Mutating a minibinder against an Actinomadura YCII-related domain

The target was a YCII-related domain-containing protein from Actinomadura.

Target sequence: MLHLLRMEYTRTEQEATPHIPEHIEFLKRHHAAGTFLVSGQTVPSTAGGLIIAAGVDRAGIERVLVEDPFVRAGVGRYTITTVAPRRVHPDIAALLDREGAPPATS

Starting binder sequence: GSYEVMRRKMSKDPELAALFRIVDERGIDPENPDLVRYLVLYIRYHYLDADAPPERREEIRREMEEALRELLR

Folding the sequences together gives this model.
């Protein structure tokens, strides 16, 4: 299962700014764990961000998102879209078969 | 407001600490648009986009310098 985690600011992007360092640490932890495969800001960044995650079920990803400092501070929220991948590039398929745990790139 | 939260969370950063002293000395409004823009860009440069491509980082750096120049004009 692949999860698309759409983050939107519930207040302003400016109000989220003080929480960014802790939010980046949260992202890094879950990238290192292999659960987060991609994360980035929208273009323009005012619309928020997107995370692509795998290797956990829906309840598992909901528990992970509670850790996000943006959620804890009330400055961001997530909309989750869960998909069953049907057609996948071969390099991505190999990544997904490893339960979303790619090697850390320190 | 968000200035006070950011100032508290970033108080150990020596460059921002120097800026906060200038803000106090000049009585700069915490909601001054150039101050707000600089602080947002600073956090982007050092945290959110710390590993972005060099071209992106250079764009942010130029915008930070412009905001600081306008703030201190």
């Amino acid at each position: 299962m692949l999860h698309l985690l759409r983050m939107e600011y519930t207040r302003t992007e400016q109000e989220a700014t003080p929480h960014i360092p802790e939010h980046i640490e949260f992202l890094k932890r879950h990238h290192a764990a292999g659960t987060f495969l991609v994360s980035g800001q929208t273009v323009p960044s005012t619309a928020g961000g997107l995370i692509i995650a795998a290797g956990v079920d829906r309840a598992g990803i909901e528990r992970v998102l509670v850790e996000d400092p943006f959620v804890r501070a009330g400055v961001g929220r997530y909309t989750i879209t869960t998909v069953a991948p049907r057609r996948v590039h071969p390099d991505i398929a190999a990544l997904l078969d490893r339960e979303g745990a790619p090697p850390a790139t320190s | 407001g968000s200035y006070e939260v950011m100032r508290r969370k970033m108080s150990k950063d020596p460059e921002l600490a120097a800026l906060f002293r200038i803000v106090d000395e000049r009585g700069i409004d915490p909601e001054n648009p150039d101050l707000v823009r600089y602080l947002v860009l600073y956090i982007r440069y050092h945290y959110l986009d710390a590993d972005a491509p060099p071209e992106r980082r250079e764009e942010i750096r130029r915008e930070m310098e412009e905001a600081l120049r306008e703030l201190l004009r």

All structures and binding outcomes described here were predicted computationally, not measured.

1. The candidate carrying serine 2 to tyrosine was predicted to be a far better binder than the starting design, and became the current lead. The starting design had no reliable placement on the target. Tyr2, in the binder's first helix, lay against the target's Gln14 and Pro18 and hydrogen-bonded to its Thr17. Tyrosine probably supplied reach and a packing surface that serine lacked.

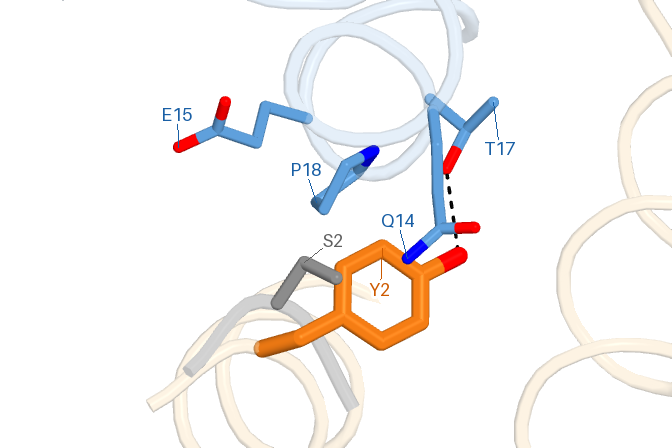
Serine 2 (gray) to tyrosine (orange), with target Gln14, Glu15, Thr17 and Pro18 in blue. Each close-up shows one of several predicted models, with close polar atoms joined by dashes; a bond that most other predictions lack is treated as absent in the text.

2. With leucine 48 to lysine and aspartate 49 to asparagine, predicted binding was far worse than the current lead's. In the binder's third helix, Leu48 had rested against target Ile20 and Gln41, and Asp49 had hydrogen-bonded to that glutamine. The candidate could not be placed reliably. A charge beside nonpolar Ile20 was a plausible cause, but the mutations were not separated.

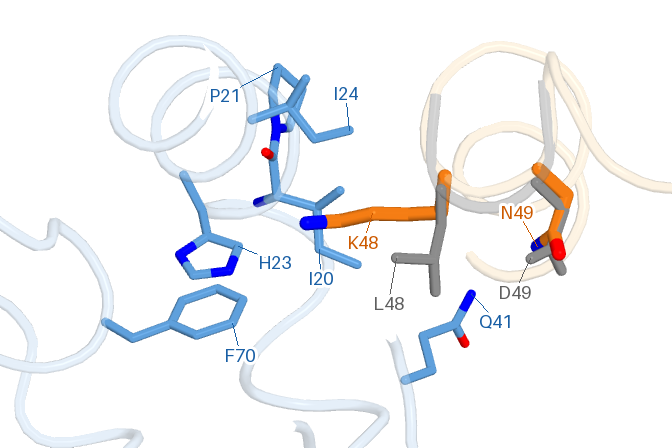
Leucine 48 to lysine and aspartate 49 to asparagine, overlaid on the earlier pose near target Ile20, Ile24 and Gln41.

3. Mutating lysine 9 to phenylalanine brought a large predicted loss in complex formation. Lys9, in the binder's first helix, had contacted target Pro18 and formed a salt bridge with target Glu22. With phenylalanine, no definite binding mode emerged. The ring could not replace the charge pairing and may also have been too bulky.

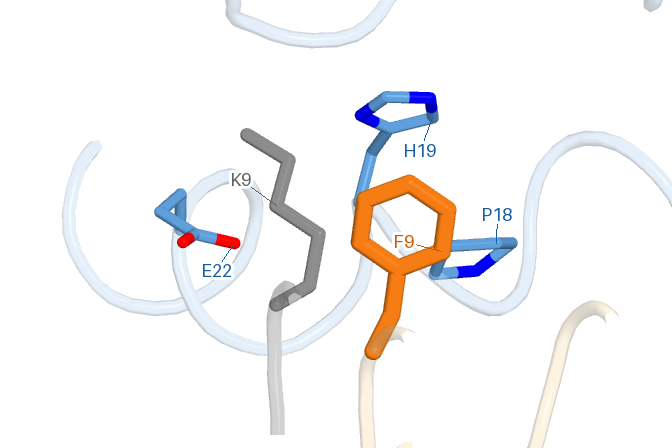
Lysine 9 to phenylalanine, with target Pro18, His19 and Glu22.

4. Next came methionine 6 to arginine, which greatly worsened modelled binding. Met6, on the binder's first helix, had covered target Thr17 and Pro18, and after the mutation the binder's position became uncertain. That uncharged patch presumably suited a flexible, nonpolar side chain better than a guanidinium group.

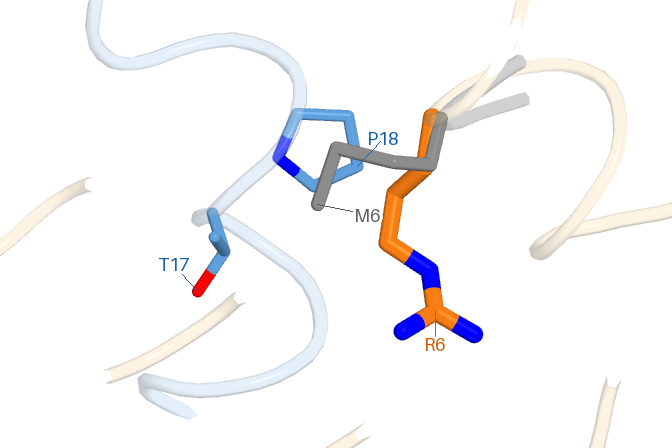
Methionine 6 to arginine, beside target Thr17 and Pro18.

5. Valine 36 to glycine was estimated to diminish binding. Either residue, in the binder's third helix, only grazed target Gln14, but binder Tyr2 lost its hydrogen bond to target Thr17. The effect looked indirect, perhaps reflecting glycine's tendency to loosen helices.

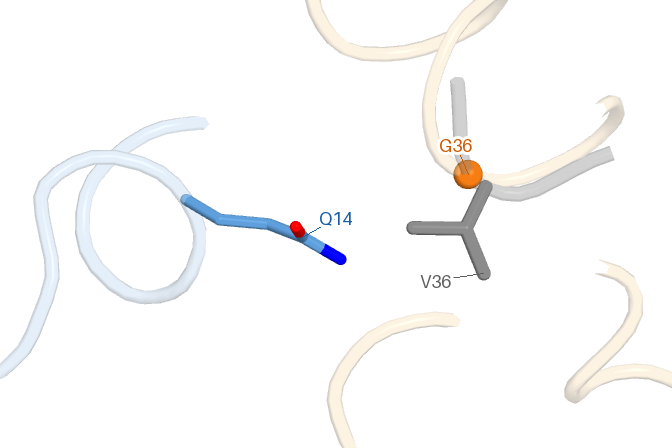
Valine 36 to glycine, with target Gln14.

6. The lysine 9 to leucine candidate was a worse predicted binder than the current lead. Leucine kept the contact with target Pro18 and added target His19, but gave up the salt bridge to Glu22. The extra nonpolar contact apparently did not make up for it.

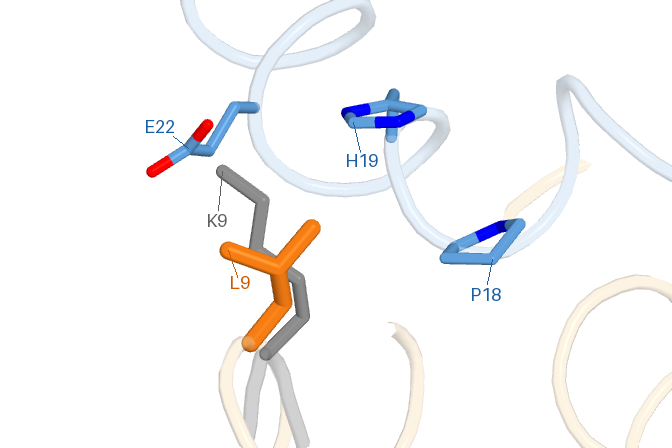
Lysine 9 to leucine, with target Pro18, His19 and Glu22.

7. With lysine 9 to alanine and leucine 48 to tryptophan, computed binding was far better, and both joined Tyr2 in the current lead. Binder Ala9 still touched target Pro18, without the salt bridge. Trp48 kept leucine's contacts with target Ile20 and Gln41, extended to His23 and Ile24, and hydrogen-bonded to Gln41, while binder Asp49 lost its own bond to that residue. An indole offers both a broad face and a hydrogen-bond donor, which seemed to suit this site, although neither mutation was tested alone.

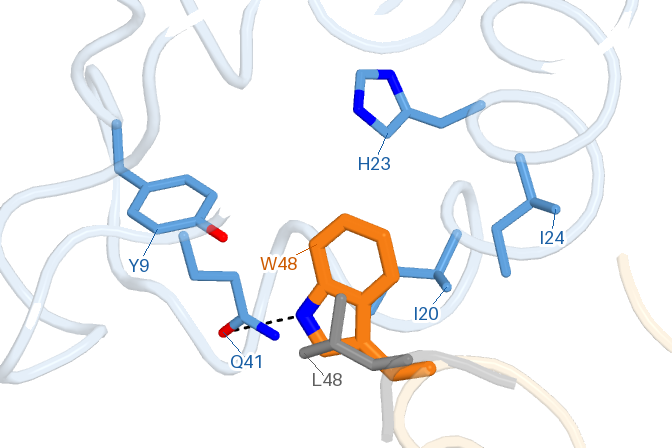
Leucine 48 to tryptophan, with target Tyr9, Ile20, His23, Ile24 and Gln41.

8. Valine 5 to leucine with tryptophan 48 to phenylalanine produced a large loss in predicted binding. Val5, in the binder's first helix, had sat against target Pro18, and Trp48 had spanned target Ile20, His23, Ile24 and Gln41. No dependable arrangement remained. Phenylalanine lacks the indole's donor and leucine needs more room than valine, so either could have contributed.

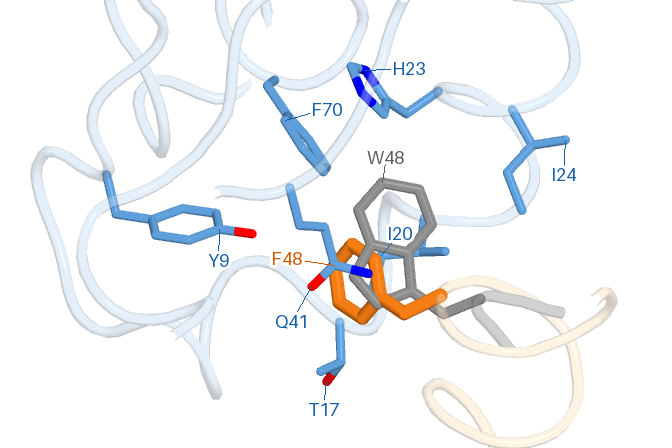
Tryptophan 48 to phenylalanine, overlaid on the earlier pose near target Ile20, His23, Ile24 and Gln41.

9. The next candidate combined arginine 8 to leucine and histidine 46 to asparagine, which left modelled binding about the same. These positions, in the binder's first and third helices, made no consistent target contact before or after, which probably explained the tolerance. Neither mutation was kept.

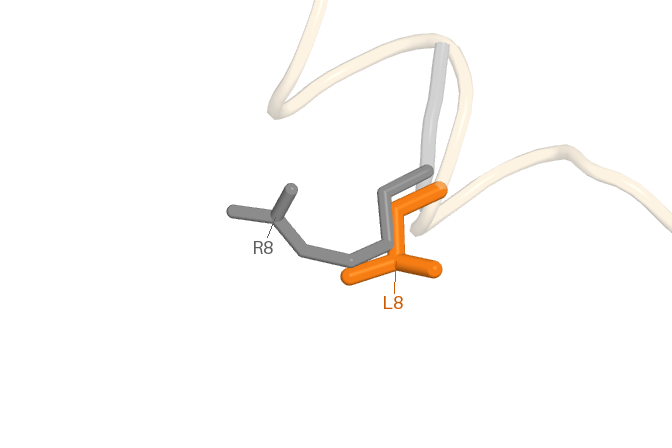
Arginine 8 to leucine, with no target residue close enough to draw.

10. Valine 40 to isoleucine with tyrosine 47 to phenylalanine was estimated to weaken binding. On the binder's third helix, residue 40 still met target Gln14 and residue 47 still met target Pro21. The contacts did not explain the loss, or distinguish the added carbon from the missing hydroxyl.

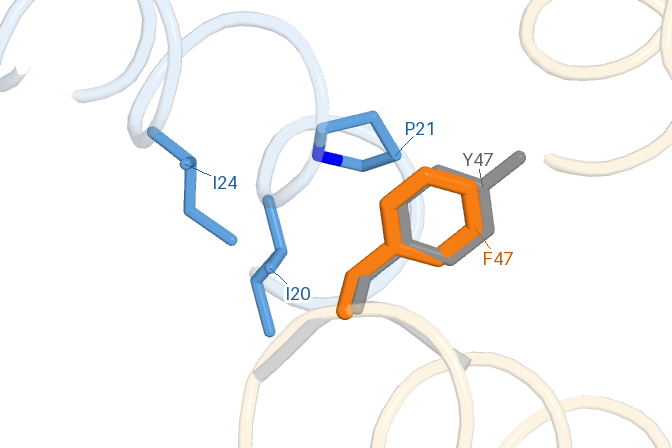
Tyrosine 47 to phenylalanine, with target Ile20, Pro21 and Ile24.

11. The candidate with methionine 6 to arginine and leucine 39 to phenylalanine was predicted to bind far worse than the current lead. Binder Met6 had contacted target Thr17 and Pro18, whereas Leu39, in the third helix, had no regular target partner. The binder's placement became unreliable, as it had with Arg6 alone, making arginine the likelier cause.

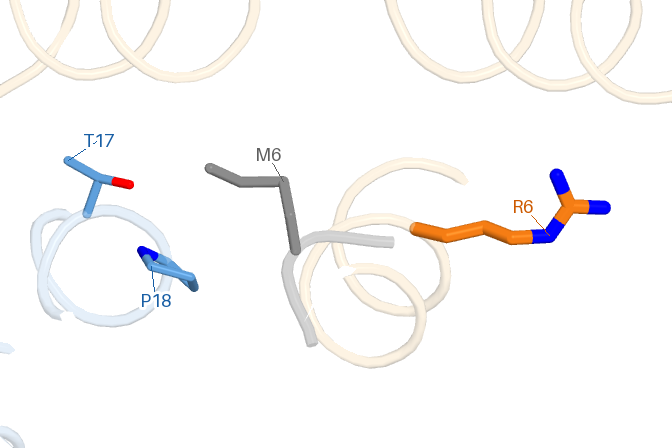
Methionine 6 to arginine, overlaid on the earlier pose beside target Thr17 and Pro18.

12. With valine 5 to aspartate and valine 40 to glutamate, expected binding fell far below the current lead's. Asp5 stayed against target Pro18, Glu40 replaced packing against target Gln14 with a hydrogen bond, and binder Ile43 gained contact with target Pro21. However, the hydrogen bonds from Tyr2 to target Thr17 and from Trp48 to target Gln41 disappeared. Shielding the new carboxylates from water may also have been costly.

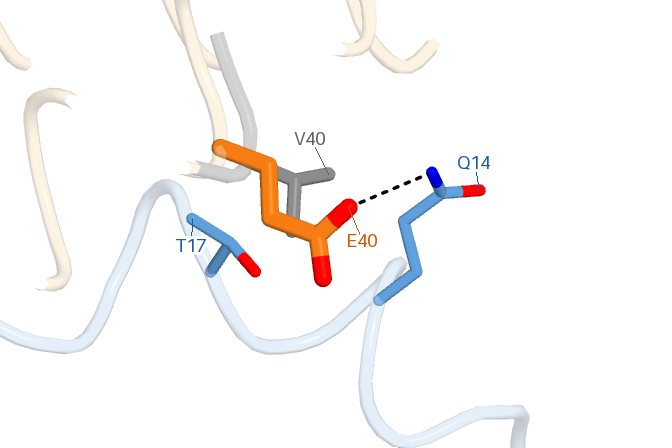
Valine 40 to glutamate, with target Gln14 and Thr17.

13. Alanine 17 to serine with leucine 39 to phenylalanine brought a predicted loss in binding. Binder residue 17, in the second helix, had no steady target partner either way, while Phe39 now brushed target Thr17. Binder Tyr2 switched its hydrogen bond from that threonine to the backbone of target Gln14, and Trp48 lost its bond to target Gln41. New packing of binder Val36 against Gln14 and Ile43 against target Pro21 apparently did not compensate.

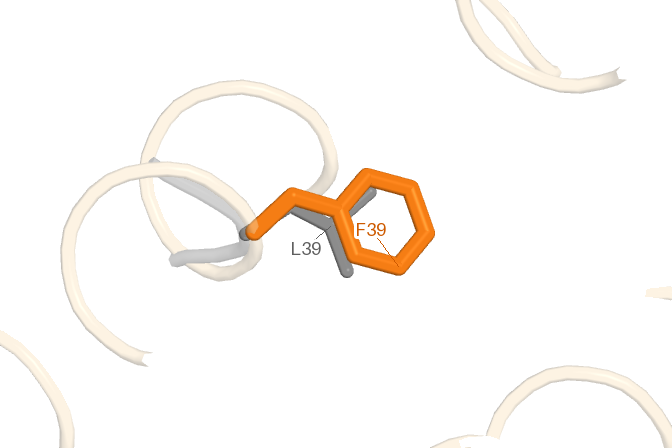
Leucine 39 to phenylalanine, with no target residue near enough to draw.

14. Then came leucine 39 to phenylalanine alone, which also worsened modelled binding. The same light contact with target Thr17 appeared, along with the same changes in packing and hydrogen bonds. Binder Ser17 was therefore unnecessary for that rearrangement, and the larger ring probably shifted how the binder sat.

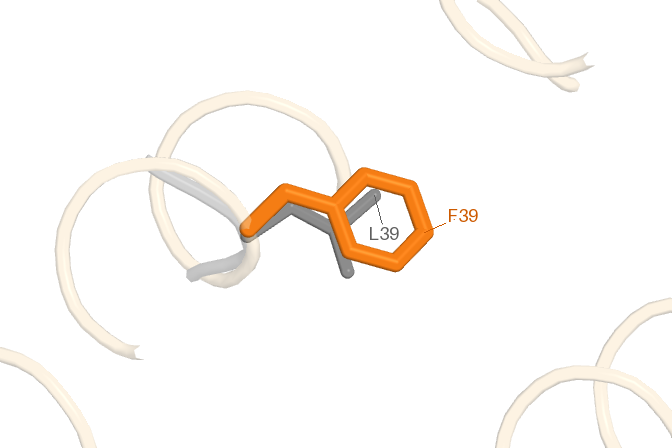
Leucine 39 to phenylalanine, with no target residue within drawing range.

15. Tyrosine 47 to glutamine was estimated to diminish binding sharply. The binder's ring had lain against target Pro21, and without it no convincing complex emerged. Aromatic faces pair well with proline rings, and a flexible, polar glutamine was probably a poor substitute.

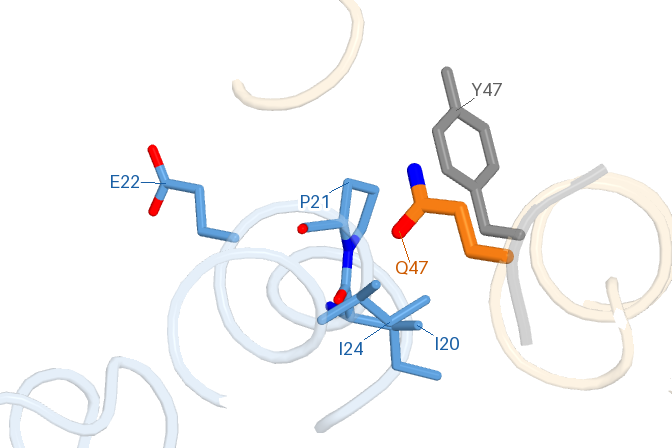
Tyrosine 47 to glutamine, overlaid on the earlier pose with target Ile20, Pro21, Glu22 and Ile24.

16. The candidate with valine 5 to aspartate alone was a far worse predicted binder than the current lead. Residue 5 still contacted target Pro18, and binder Val40 even gained contact with target Thr17. The penalty probably came from pressing a charge against nonpolar proline, or from aspartate's poor helix propensity.

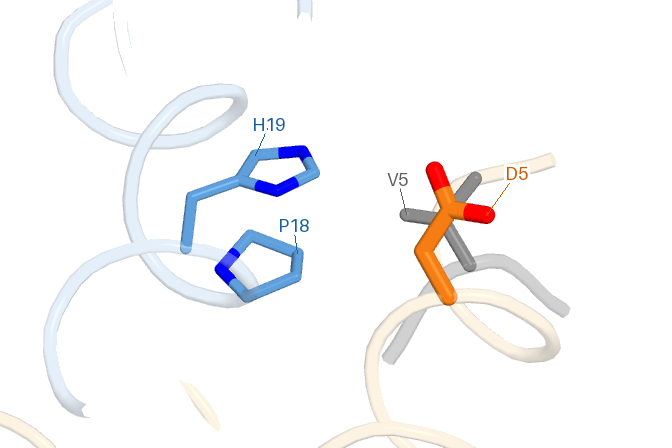
Valine 5 to aspartate, with target Pro18 and His19.

17. With alanine 9 to leucine and tyrosine 47 to tryptophan, computed binding was far worse than the current lead's. Leu9 kept target Pro18 and added His19, while Trp47 kept target Pro21 and added Ile24. These contacts did not explain the loss, though crowding at either position was possible.

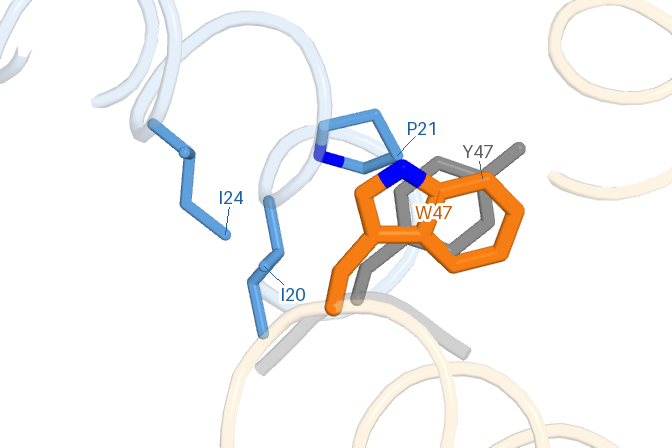
Tyrosine 47 to tryptophan, with target Ile20, Pro21 and Ile24.

The best design overall was candidate 7, predicted to bind far better than the start and with a confidently modelled interface. It carried serine 2 to tyrosine, lysine 9 to alanine and leucine 48 to tryptophan.

Final binder sequence: GYYEVMRRAMSKDPELAALFRIVDERGIDPENPDLVRYLVLYIRYHYWDADAPPERREEIRREMEEALRELLR

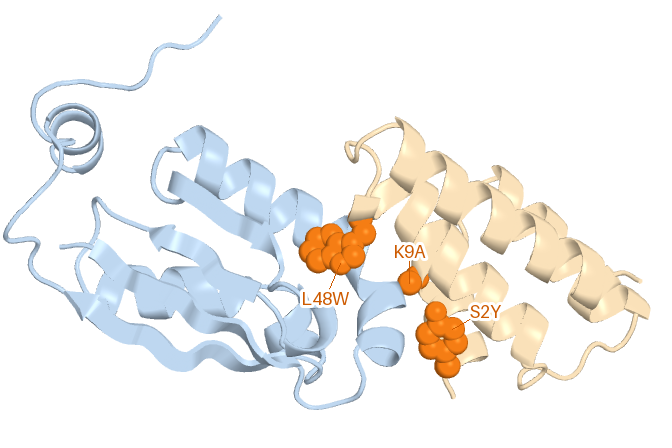
The final complex, with the target pale blue, the binder pale orange and side chains that differ from the start as orange spheres.

The predictions favored a largely uncharged face, formed by the binder's first and third helices, against the target's helical stretch from Gln14 to Ile24. On the first helix, they favored Tyr2, covering target Gln14, Glu15 and Pro18 and hydrogen-bonding to Thr17. Nonpolar Val5, Met6 and a small Ala9 surrounded target Pro18, and Met10 met target Pro21. On the third helix, the favored design placed Val40 against target Gln14, Ile43 against target Thr17 and Ile20, and Tyr47 against target Pro21. Its Trp48 spanned target Ile20, His23 and Ile24 and hydrogen-bonded to Gln41.

On the binder, the predictions argued against aspartate at 5, arginine at 6, large hydrophobic residues at 9, glycine at 36, phenylalanine at 39 and glutamine at 47. Charges at 40 or 48 and alternative rings at 47 or 48 were also disfavored, though only in paired mutations. Overall, they favored close nonpolar packing with the Tyr2 and Trp48 hydrogen bonds intact over simply adding contacts.